Mutations in a minibinder against a Nephilidae SPOC domain-containing protein

The target is a SPOC domain-containing protein from Nephilidae, possibly a single domain of it.

Target sequence: MACRHIEKYPTLWMGNLIVNGFTTMVKLIYVAGDISVAFDALPKIGEIPSIFFENDVKTKLIDDHIHKYKKSCVLTALPFGNTEEERQRHASTMFTGVIRYLKSIEATGATGVLLNDEECKVHLYLKSEGSTNILATLAPDWFHAFYDRLFLIVALYK

Starting binder sequence: LEELKQKLKELFKESKAISAIVRALRKQIKELEAAGDPANAALLADLRQQYRQARQQLREVHRQISQTIQEIYQATGGSGIDDLNAENNQRKF

This is the structural model for those sequences.
Amino acid sequence: MACRHIEKYPTLWMGNLIVNGFTTMVKLIYVAGDISVAFDALPKIGEIPSIFFENDVKTKLIDDHIHKYKKSCVLTALPFGNTEEERQRHASTMFTGVIRYLKSIEATGATGVLLNDEECKVHLYLKSEGSTNILATLAPDWFHAFYDRLFLIVALYK
Amino acid sequence: LEELKQKLKELFKESKAISAIVRALRKQIKELEAAGDPANAALLADLRQQYRQARQQLREVHRQISQTIQEIYQATGGSGIDDLNAENNQRKF
């Protein structure tokens, strides 16, 4: 049935995350921070339904950036599909594509481009001890419900 | 289907090249703005124009990538995307 967290953790966006040519279809769920950052920067209906991450990084803890910027928004990216079969296909694509690629080059994430808001930085993070600890701190209810699921972390900074 | 995949590979290559130009221009603009030297006003205006043009080019390439992905998805129900990701894992070297 419906997710019990819909009011607190709304889906803000659906589309493709594209990491150096590796494509995964996701929904982005708000979990923490200033939601207006996401509303300003994410592609709108009728715009290109993709977010491009074309600069891989072997770095940085998400909390280093959260404390560095005046505004931030933390989202999680979950596999998306209109049917369970589609969702499972997109989960497999996320694991065997984006996740395997980033791990193969020992990257902890990637940085991207948001053409709608040039002052907004977008970072993609793999699940790690560090990134999951931050989710547990910022959104404990979400973390308790979803900690064992396949997801990526998308953070927006202004 | 193979034509769409080849088109997409070429678009990704173009996107990465333009994205690098956009990043370089933004860095150069930010450095000159921080320096605050009024002698750079004409250079800043020129770099900002180049930056806007590069961003427009990048937006168009991103649009074509997204459209091509949609076409592959429609033609294959998603399996073509798995194949493309697998081919990307094997490229390089």
């Amino acid at each position: 049935m419906a997710c019990r967290h819909i009011e607190k953790y709304p889906t803000l966006w659906m589309g493709n995350l594209i990491v150096n040519g590796f494509t995964t279809m996701v929904k982005l769920i708000y979990v923490a921070g200033d939601i207006s950052v996401a509303f300003d920067a994410l592609p709108k209906i009728g715009e290109i339904p993709s977010i491009f991450f074309e600069n891989d990084v072997k770095t940085k803890l998400i909390d280093d950036h959260i404390h560095k910027y005046k505004k931030s928004c933390v989202l999680t990216a979950l596999p998306f599909g209109n049917t369970e079969e589609e969702r499972q296909r997109h989960a497999s694509t996320m694991f065997t594509g984006v996740i395997r690629y980033l791990k193969s080059i020992e990257a902890t994430g990637a940085t991207g481009v948001l053409l709608n808001d040039e002052e907004c930085k977008v970072h993609l993070y793999l699940k790690s001890e560090g990134s999951t600890n931050i989710l547990a701190t910022l959104a404990p209810d979400w973390f308790h419900a979803f900690y064992d699921r396949l997801f990526l972390i998308v953070a927006l900074y202004k | 289907l193979e034509e769409l995949k080849q088109k997409l590979k070429e678009l990704f290559k173009e996107s990465k090249a333009i994205s690098a130009i956009v990043r370089a221009l933004r860095k150069q603009i930010k450095e000159l703005e921080a320096a605050g030297d009024p002698a750079n006003a004409a250079l800043l205006a020129d770099l900002r124009q180049q930056y806007r043009q590069a961003r427009q080019q990048l937006r168009e390439v991103h649009r074509q990538i997204s459209q091509t992905i949609q076409e592959i998805y429609q033609a294959t129900g998603g399996s073509g995307i798995d194949d493309l990701n697998a081919e990307n894992n094997q490229r390089k070297f």

All structures and outcomes described here come from computer modelling and, though plausible, have not been checked by measurement.

The first design combines L58Y and R59Y in the binder's second helix, a change predicted to hurt binding. L58 only grazes target E54, V113 and L115, whereas Y58 hydrogen-bonds to E54 and rests against L115. Y59 still touches target L115 but lacks the arginine's hydrogen bond to its backbone, and binder R55 also loses its packing there. Either tyrosine could be responsible. The starting design remains the running best.

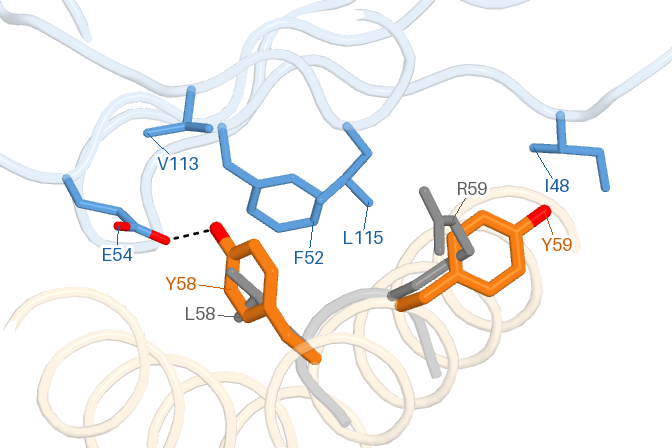
L58Y and R59Y near target E54, V113 and L115, with old side chains in gray, new ones in orange and target residues in blue. Each close-up shows one of several predicted models, with close polar atoms joined by dashes; the text goes by what most predictions agree on, which may be fewer bonds.

F12W with N85Y is flagged for a large predicted loss of affinity. In the running best, F12 in the first helix lies against target I18 and G21, while N85 in the third helix touches target F22 and G97 and hydrogen-bonds to the backbone of T23. The variant cannot be placed reliably on the target, so its contacts are unknown. Larger rings may not fit these sites, but their separate effects cannot be judged.

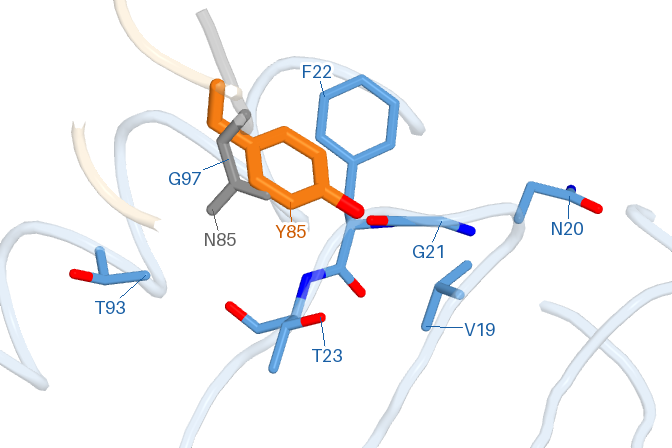
N85Y laid onto the earlier design's pose, near target G21, F22, T23 and G97.

For binding, the Y51F and D82N variant is predicted to be unchanged. In the second helix, F51 packs against target E118, which Y51 only brushes. In the third, N82 gives up the aspartate's hydrogen bond to target T93, while neighbouring binder I81 gains contact with that threonine. These shifts may offset each other or matter little, and neither mutation is kept.

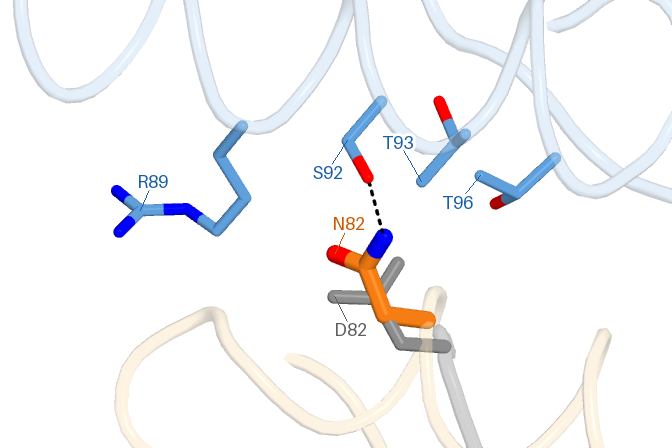
D82N beside target R89, S92, T93 and T96.

The L58F change is predicted to hurt binding severely. The phenylalanine packs against target V113 and L115 more fully than leucine does, seemingly a good hydrophobic match. However, binder S15 loses its hydrogen bond to target E54, and binder R59 loses its bond to the L115 backbone. The ring probably takes more room than the site offers, unsettling the polar contacts around it.

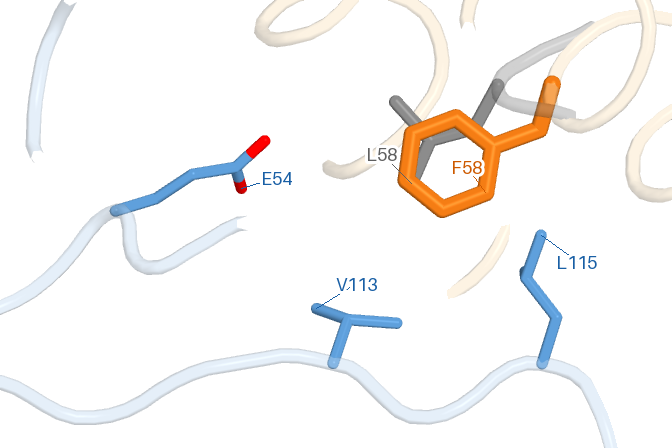
L58F among target E54, V113 and L115.

S66T, in the second helix, is flagged as likely to leave affinity unchanged. Threonine preserves the serine's hydrogen bond to target S50 and adds contact with target P49, while binder R63 loses touch with target I48. The extra methyl group appears tolerated but brings no net benefit, so the running best retains S66.

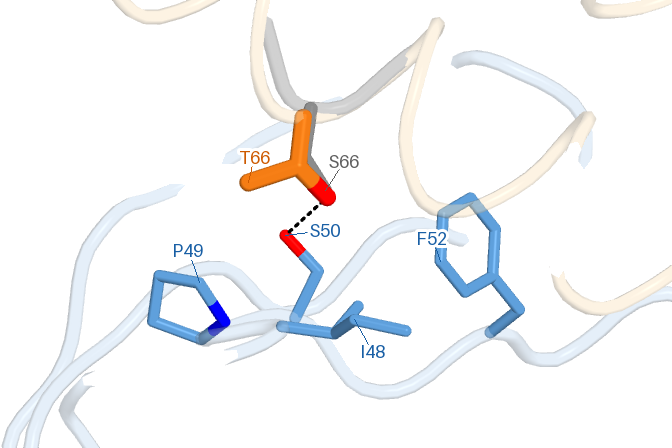
S66T next to target I48, P49, S50 and F52.

In predicted binding, the S15M and K16R variant is unchanged. At these first-helix positions, M15 trades the serine's hydrogen bond to target E54 for packing against F52 and E54, and R16 lacks even the lysine's faint contacts. Binder R23 shifts from target N55 to a salt bridge with E54, which may compensate for the missing bond. The pair is not kept.

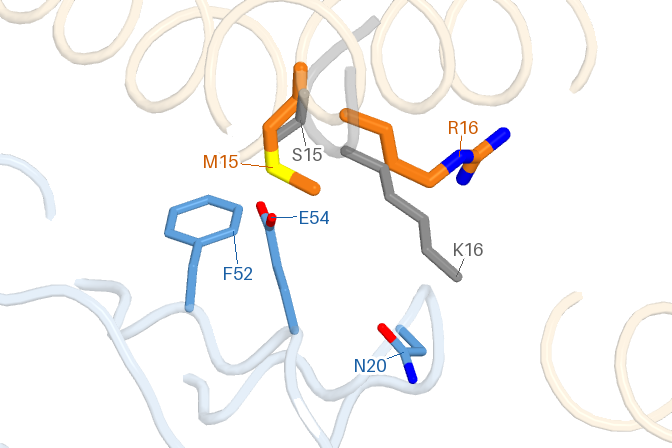
S15M and K16R near target N20, F52 and E54.

Combining F12Q with S66V is predicted to hurt binding. Q12 still touches target G21 but loses the phenylalanine's contact with I18. V66 packs against target I48 and F52, yet has no hydroxyl with which to bond to S50. Binder I69 also comes away from target I18 and T23. Lost hydrophobic cover and the lost hydrogen bond are both plausible causes.

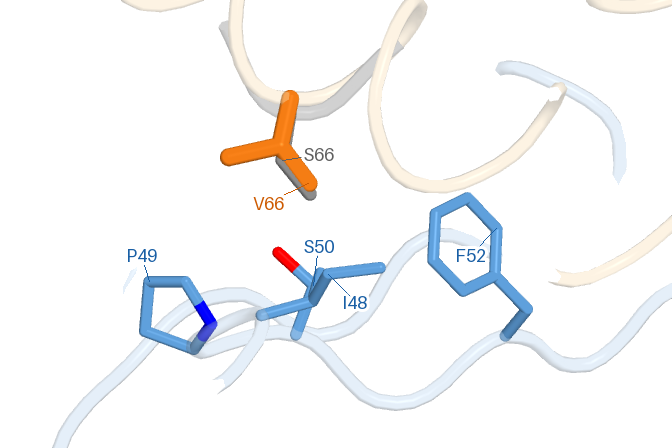
S66V beside target I48, S50 and F52.

Y51N with H62I, both in the second helix, is flagged for a large predicted drop in affinity. N51, like the tyrosine, only skims target E118. I62 keeps the histidine's contact with target F52 and adds S50. Elsewhere, the salt bridge from binder R26 to target E119 disappears, as does packing against target I48 and I18, although binder D82 gains a salt bridge to target R89. A branched side chain at position 62 may seat the helix differently, but the contacts do not clearly explain so large a loss.

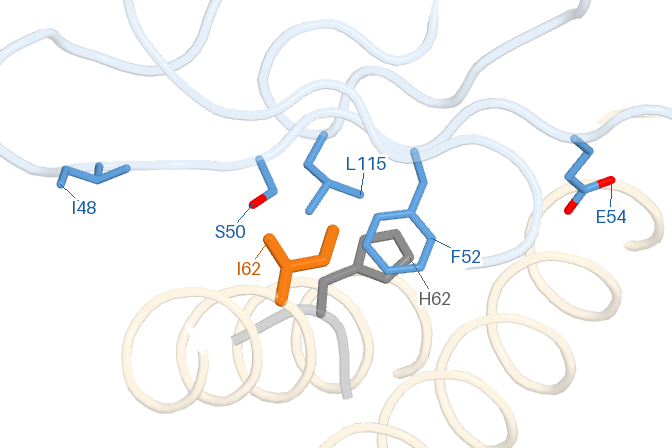
H62I near target S50, F52 and L115.

With L58Y alone, binding is predicted to be impaired. Y58 hydrogen-bonds to target E54 and packs against E54, V113 and L115, while the backbone of binder G77 loses its bond to target R89. That bond also vanishes in neutral designs, so it is a weak explanation. Both aromatic replacements of L58 add local contact yet fare worse, which suggests crowding, perhaps partly offset in tyrosine by its hydrogen bond. L58Y thus lowers predicted binding even without R59Y.

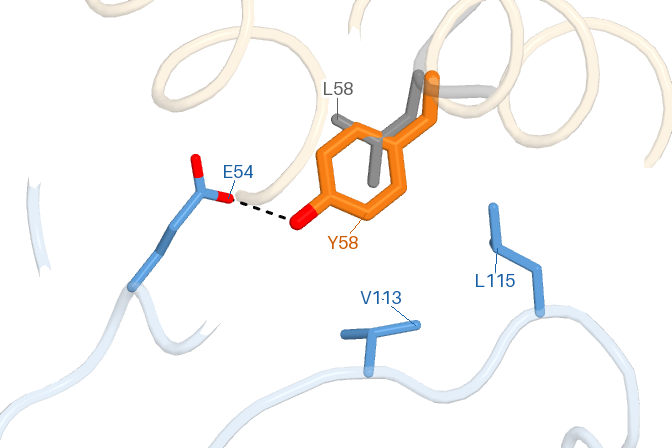
L58Y among target E54, V113 and L115.

The I65N change is predicted to be neutral for binding. Asparagine touches target F52 from the second helix, as isoleucine does. Binder H62 gains contact with target L115, and binder D82 forms a salt bridge with target R89. Position 65 does not appear to need a hydrophobic side chain, but the starting design stays the running best.

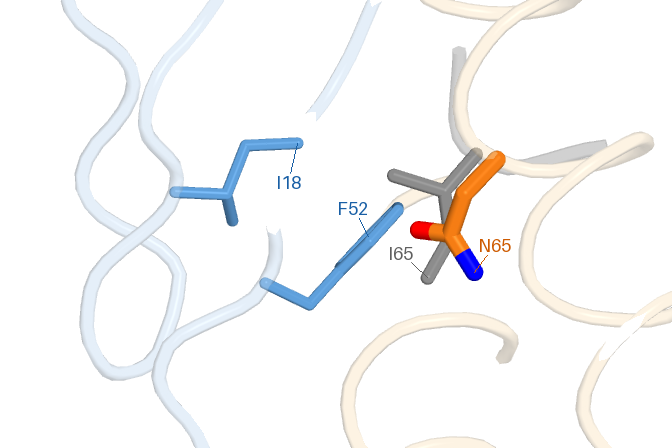
I65N beside target I18 and F52.

S66D with N88I is flagged for a predicted gain in affinity. D66 maintains the hydrogen bond to target S50, now through a carboxylate. In the third helix, I88 exchanges the asparagine's bond to the backbone of target G21 for packing against G21, and still touches F22. An aliphatic side chain plausibly suits this aromatic surface, although neither mutation is tested alone. The design advances despite lost packing by binder R63 and I69, and becomes the running best with both mutations.

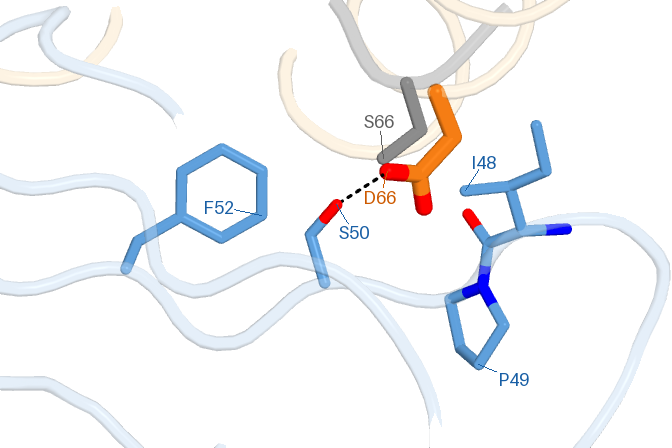
S66D next to target I48, P49, S50 and F52.

For binding, the R55W and I81M variant is predicted to be improved. In the second helix, W55 gives up the arginine's hydrogen bond to the backbone of target L115, but keeps contact with L115 and E118 and extends to V113. The broad indole ring probably suits this largely hydrophobic patch. M81, in the third helix, touches target T23 as isoleucine does. The binder's C-terminal end also engages further, with N89 bonding to the backbone of target T96, K92 meeting target F22, and F93 meeting target R100. The gain belongs to the pair, and both join the running best.

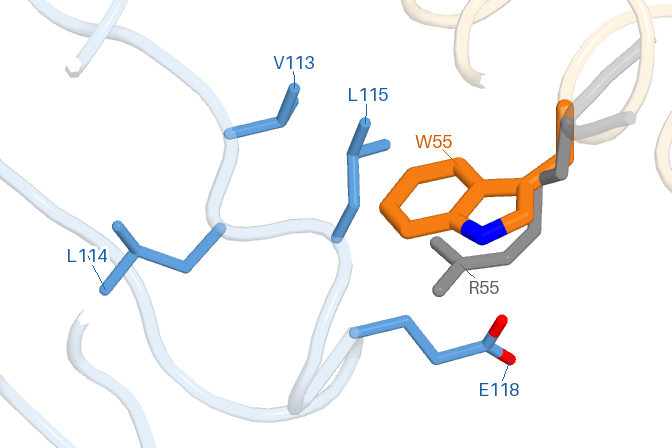
R55W against target V113, L114, L115 and E118.

The F12M change is predicted to have no appreciable effect on binding. Methionine covers target I18 and G21 just as phenylalanine does, suggesting that this site accepts a hydrophobic side chain without a ring. Binder N85 regains contact with target F22, while binder K92 loses it. The running best keeps F12.

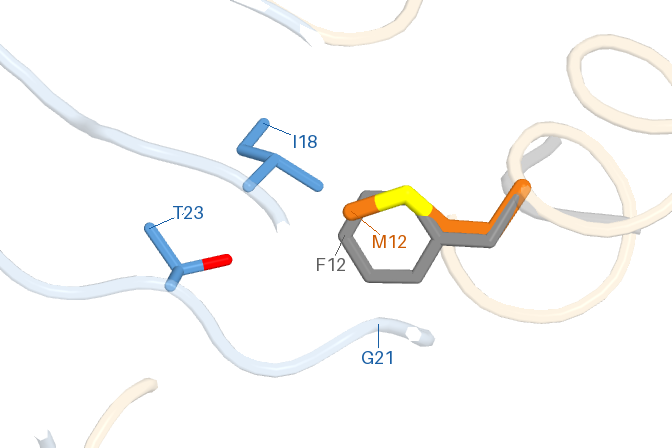
F12M near target I18, G21 and T23.

K16M with Q70S is flagged for a predicted loss of affinity. M16 packs against target N20 and E54, which the lysine only grazes, but puts an uncharged, nonpolar group beside polar and acidic side chains. In the second helix, S70 appears too short to hold the glutamine's contact with target I48. Either mutation could account for the decline, and both are dropped.

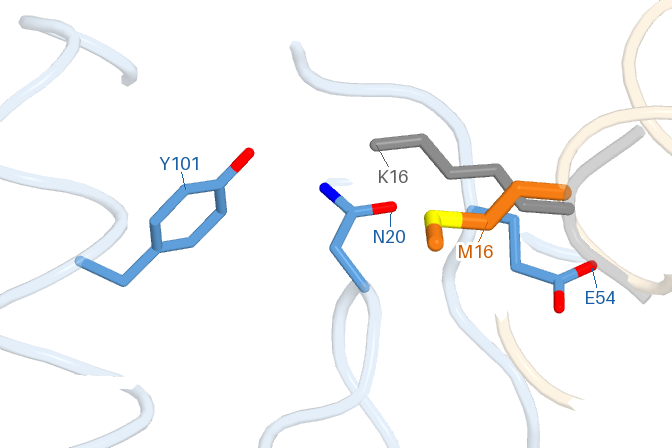
K16M beside target N20, E54 and Y101.

Binding of the R91E variant is predicted to be improved. Neither arginine nor glutamate at this third-helix position makes lasting contact with the target. Binder K92 gains packing against target Y101 and binder Y51 against target E118, while binder Q70 loses it against target I48. The charge reversal may stabilize the helix end or ease the approach to the target's basic residues, but no direct contact explains the gain. R91E is carried into the running best.

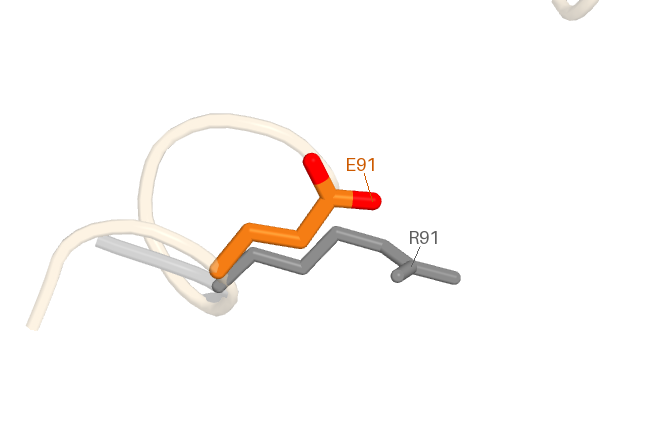
R91E, with no target residue close enough to be drawn.

Pairing S19N with R63Q is predicted to hurt binding. In the first helix, N19 still touches target E54 but loses the serine's hydrogen bond to it. Neither R63 nor Q63, in the second helix, holds a consistent target contact. A new salt bridge from binder K30 to target E119 does not rescue the design. The lost bond is the more visible explanation, though an indirect effect of R63Q remains possible.

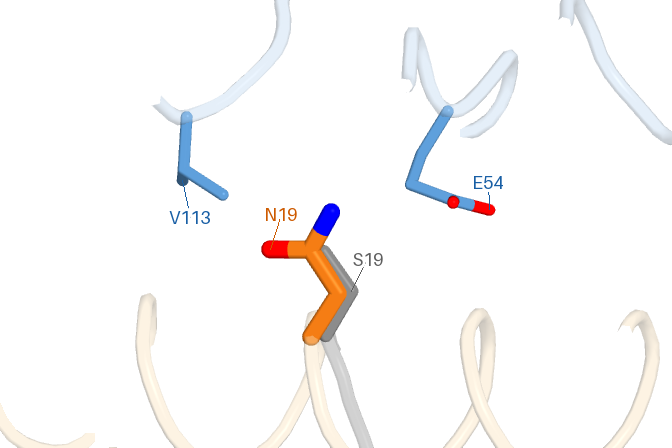
S19N near target E54 and V113.

D66L with N85D is flagged for a steep predicted fall in affinity. In the running best, D66 hydrogen-bonds to target S50, and N85 bonds to the backbone of target T23 and touches T93. The variant's position on the target is too uncertain for contacts to be assigned. Leucine cannot replace the bond to S50, and aspartate lacks the asparagine's side-chain hydrogen-bond donor, so either mutation could remove an anchor.

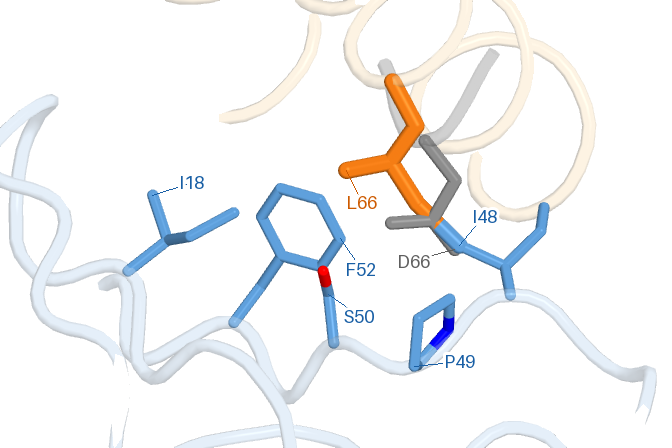
D66L near target I48, P49, S50 and F52.

The best design overall carries R55W, S66D, I81M, N88I and R91E. It is predicted to bind far better than the starting design, and its interface is modelled with confidence.

Final binder sequence: LEELKQKLKELFKESKAISAIVRALRKQIKELEAAGDPANAALLADLRQQYRQAWQQLREVHRQIDQTIQEIYQATGGSGMDDLNAEINQEKF

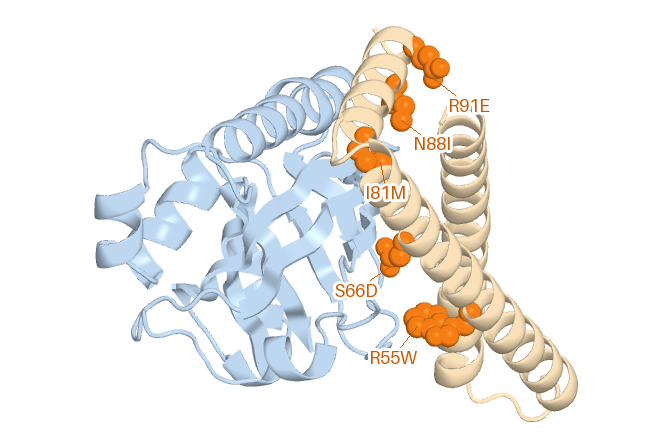
The final complex, with the target in pale blue, the binder in pale orange and side chains that differ from the start as orange spheres.

The predictions favor a binder that combines hydrophobic cover with well-placed hydrogen bonds. The cover comes from binder W55 over target V113 and L115, binder I88 over target G21 and F22, and phenylalanine or methionine at binder position 12 over target I18. The polar anchors are a small hydrogen-bonding side chain at binder position 66 for target S50, binder S19 for target E54, and binder R59 and N85 for the backbones of target L115 and T23. Binder H62 is best left against target F52. Apart from F12M and S66T, the evidence for these choices comes from paired mutations. Glutamate is favored over arginine at binder position 91 despite lying off the interface, and position 65 tolerates asparagine.

The clearest thing to avoid is phenylalanine or tyrosine at binder position 58, where added contact comes with weaker predicted binding. More tentatively, the predictions also disfavor nonpolar side chains at binder position 66 and replacement of binder N85.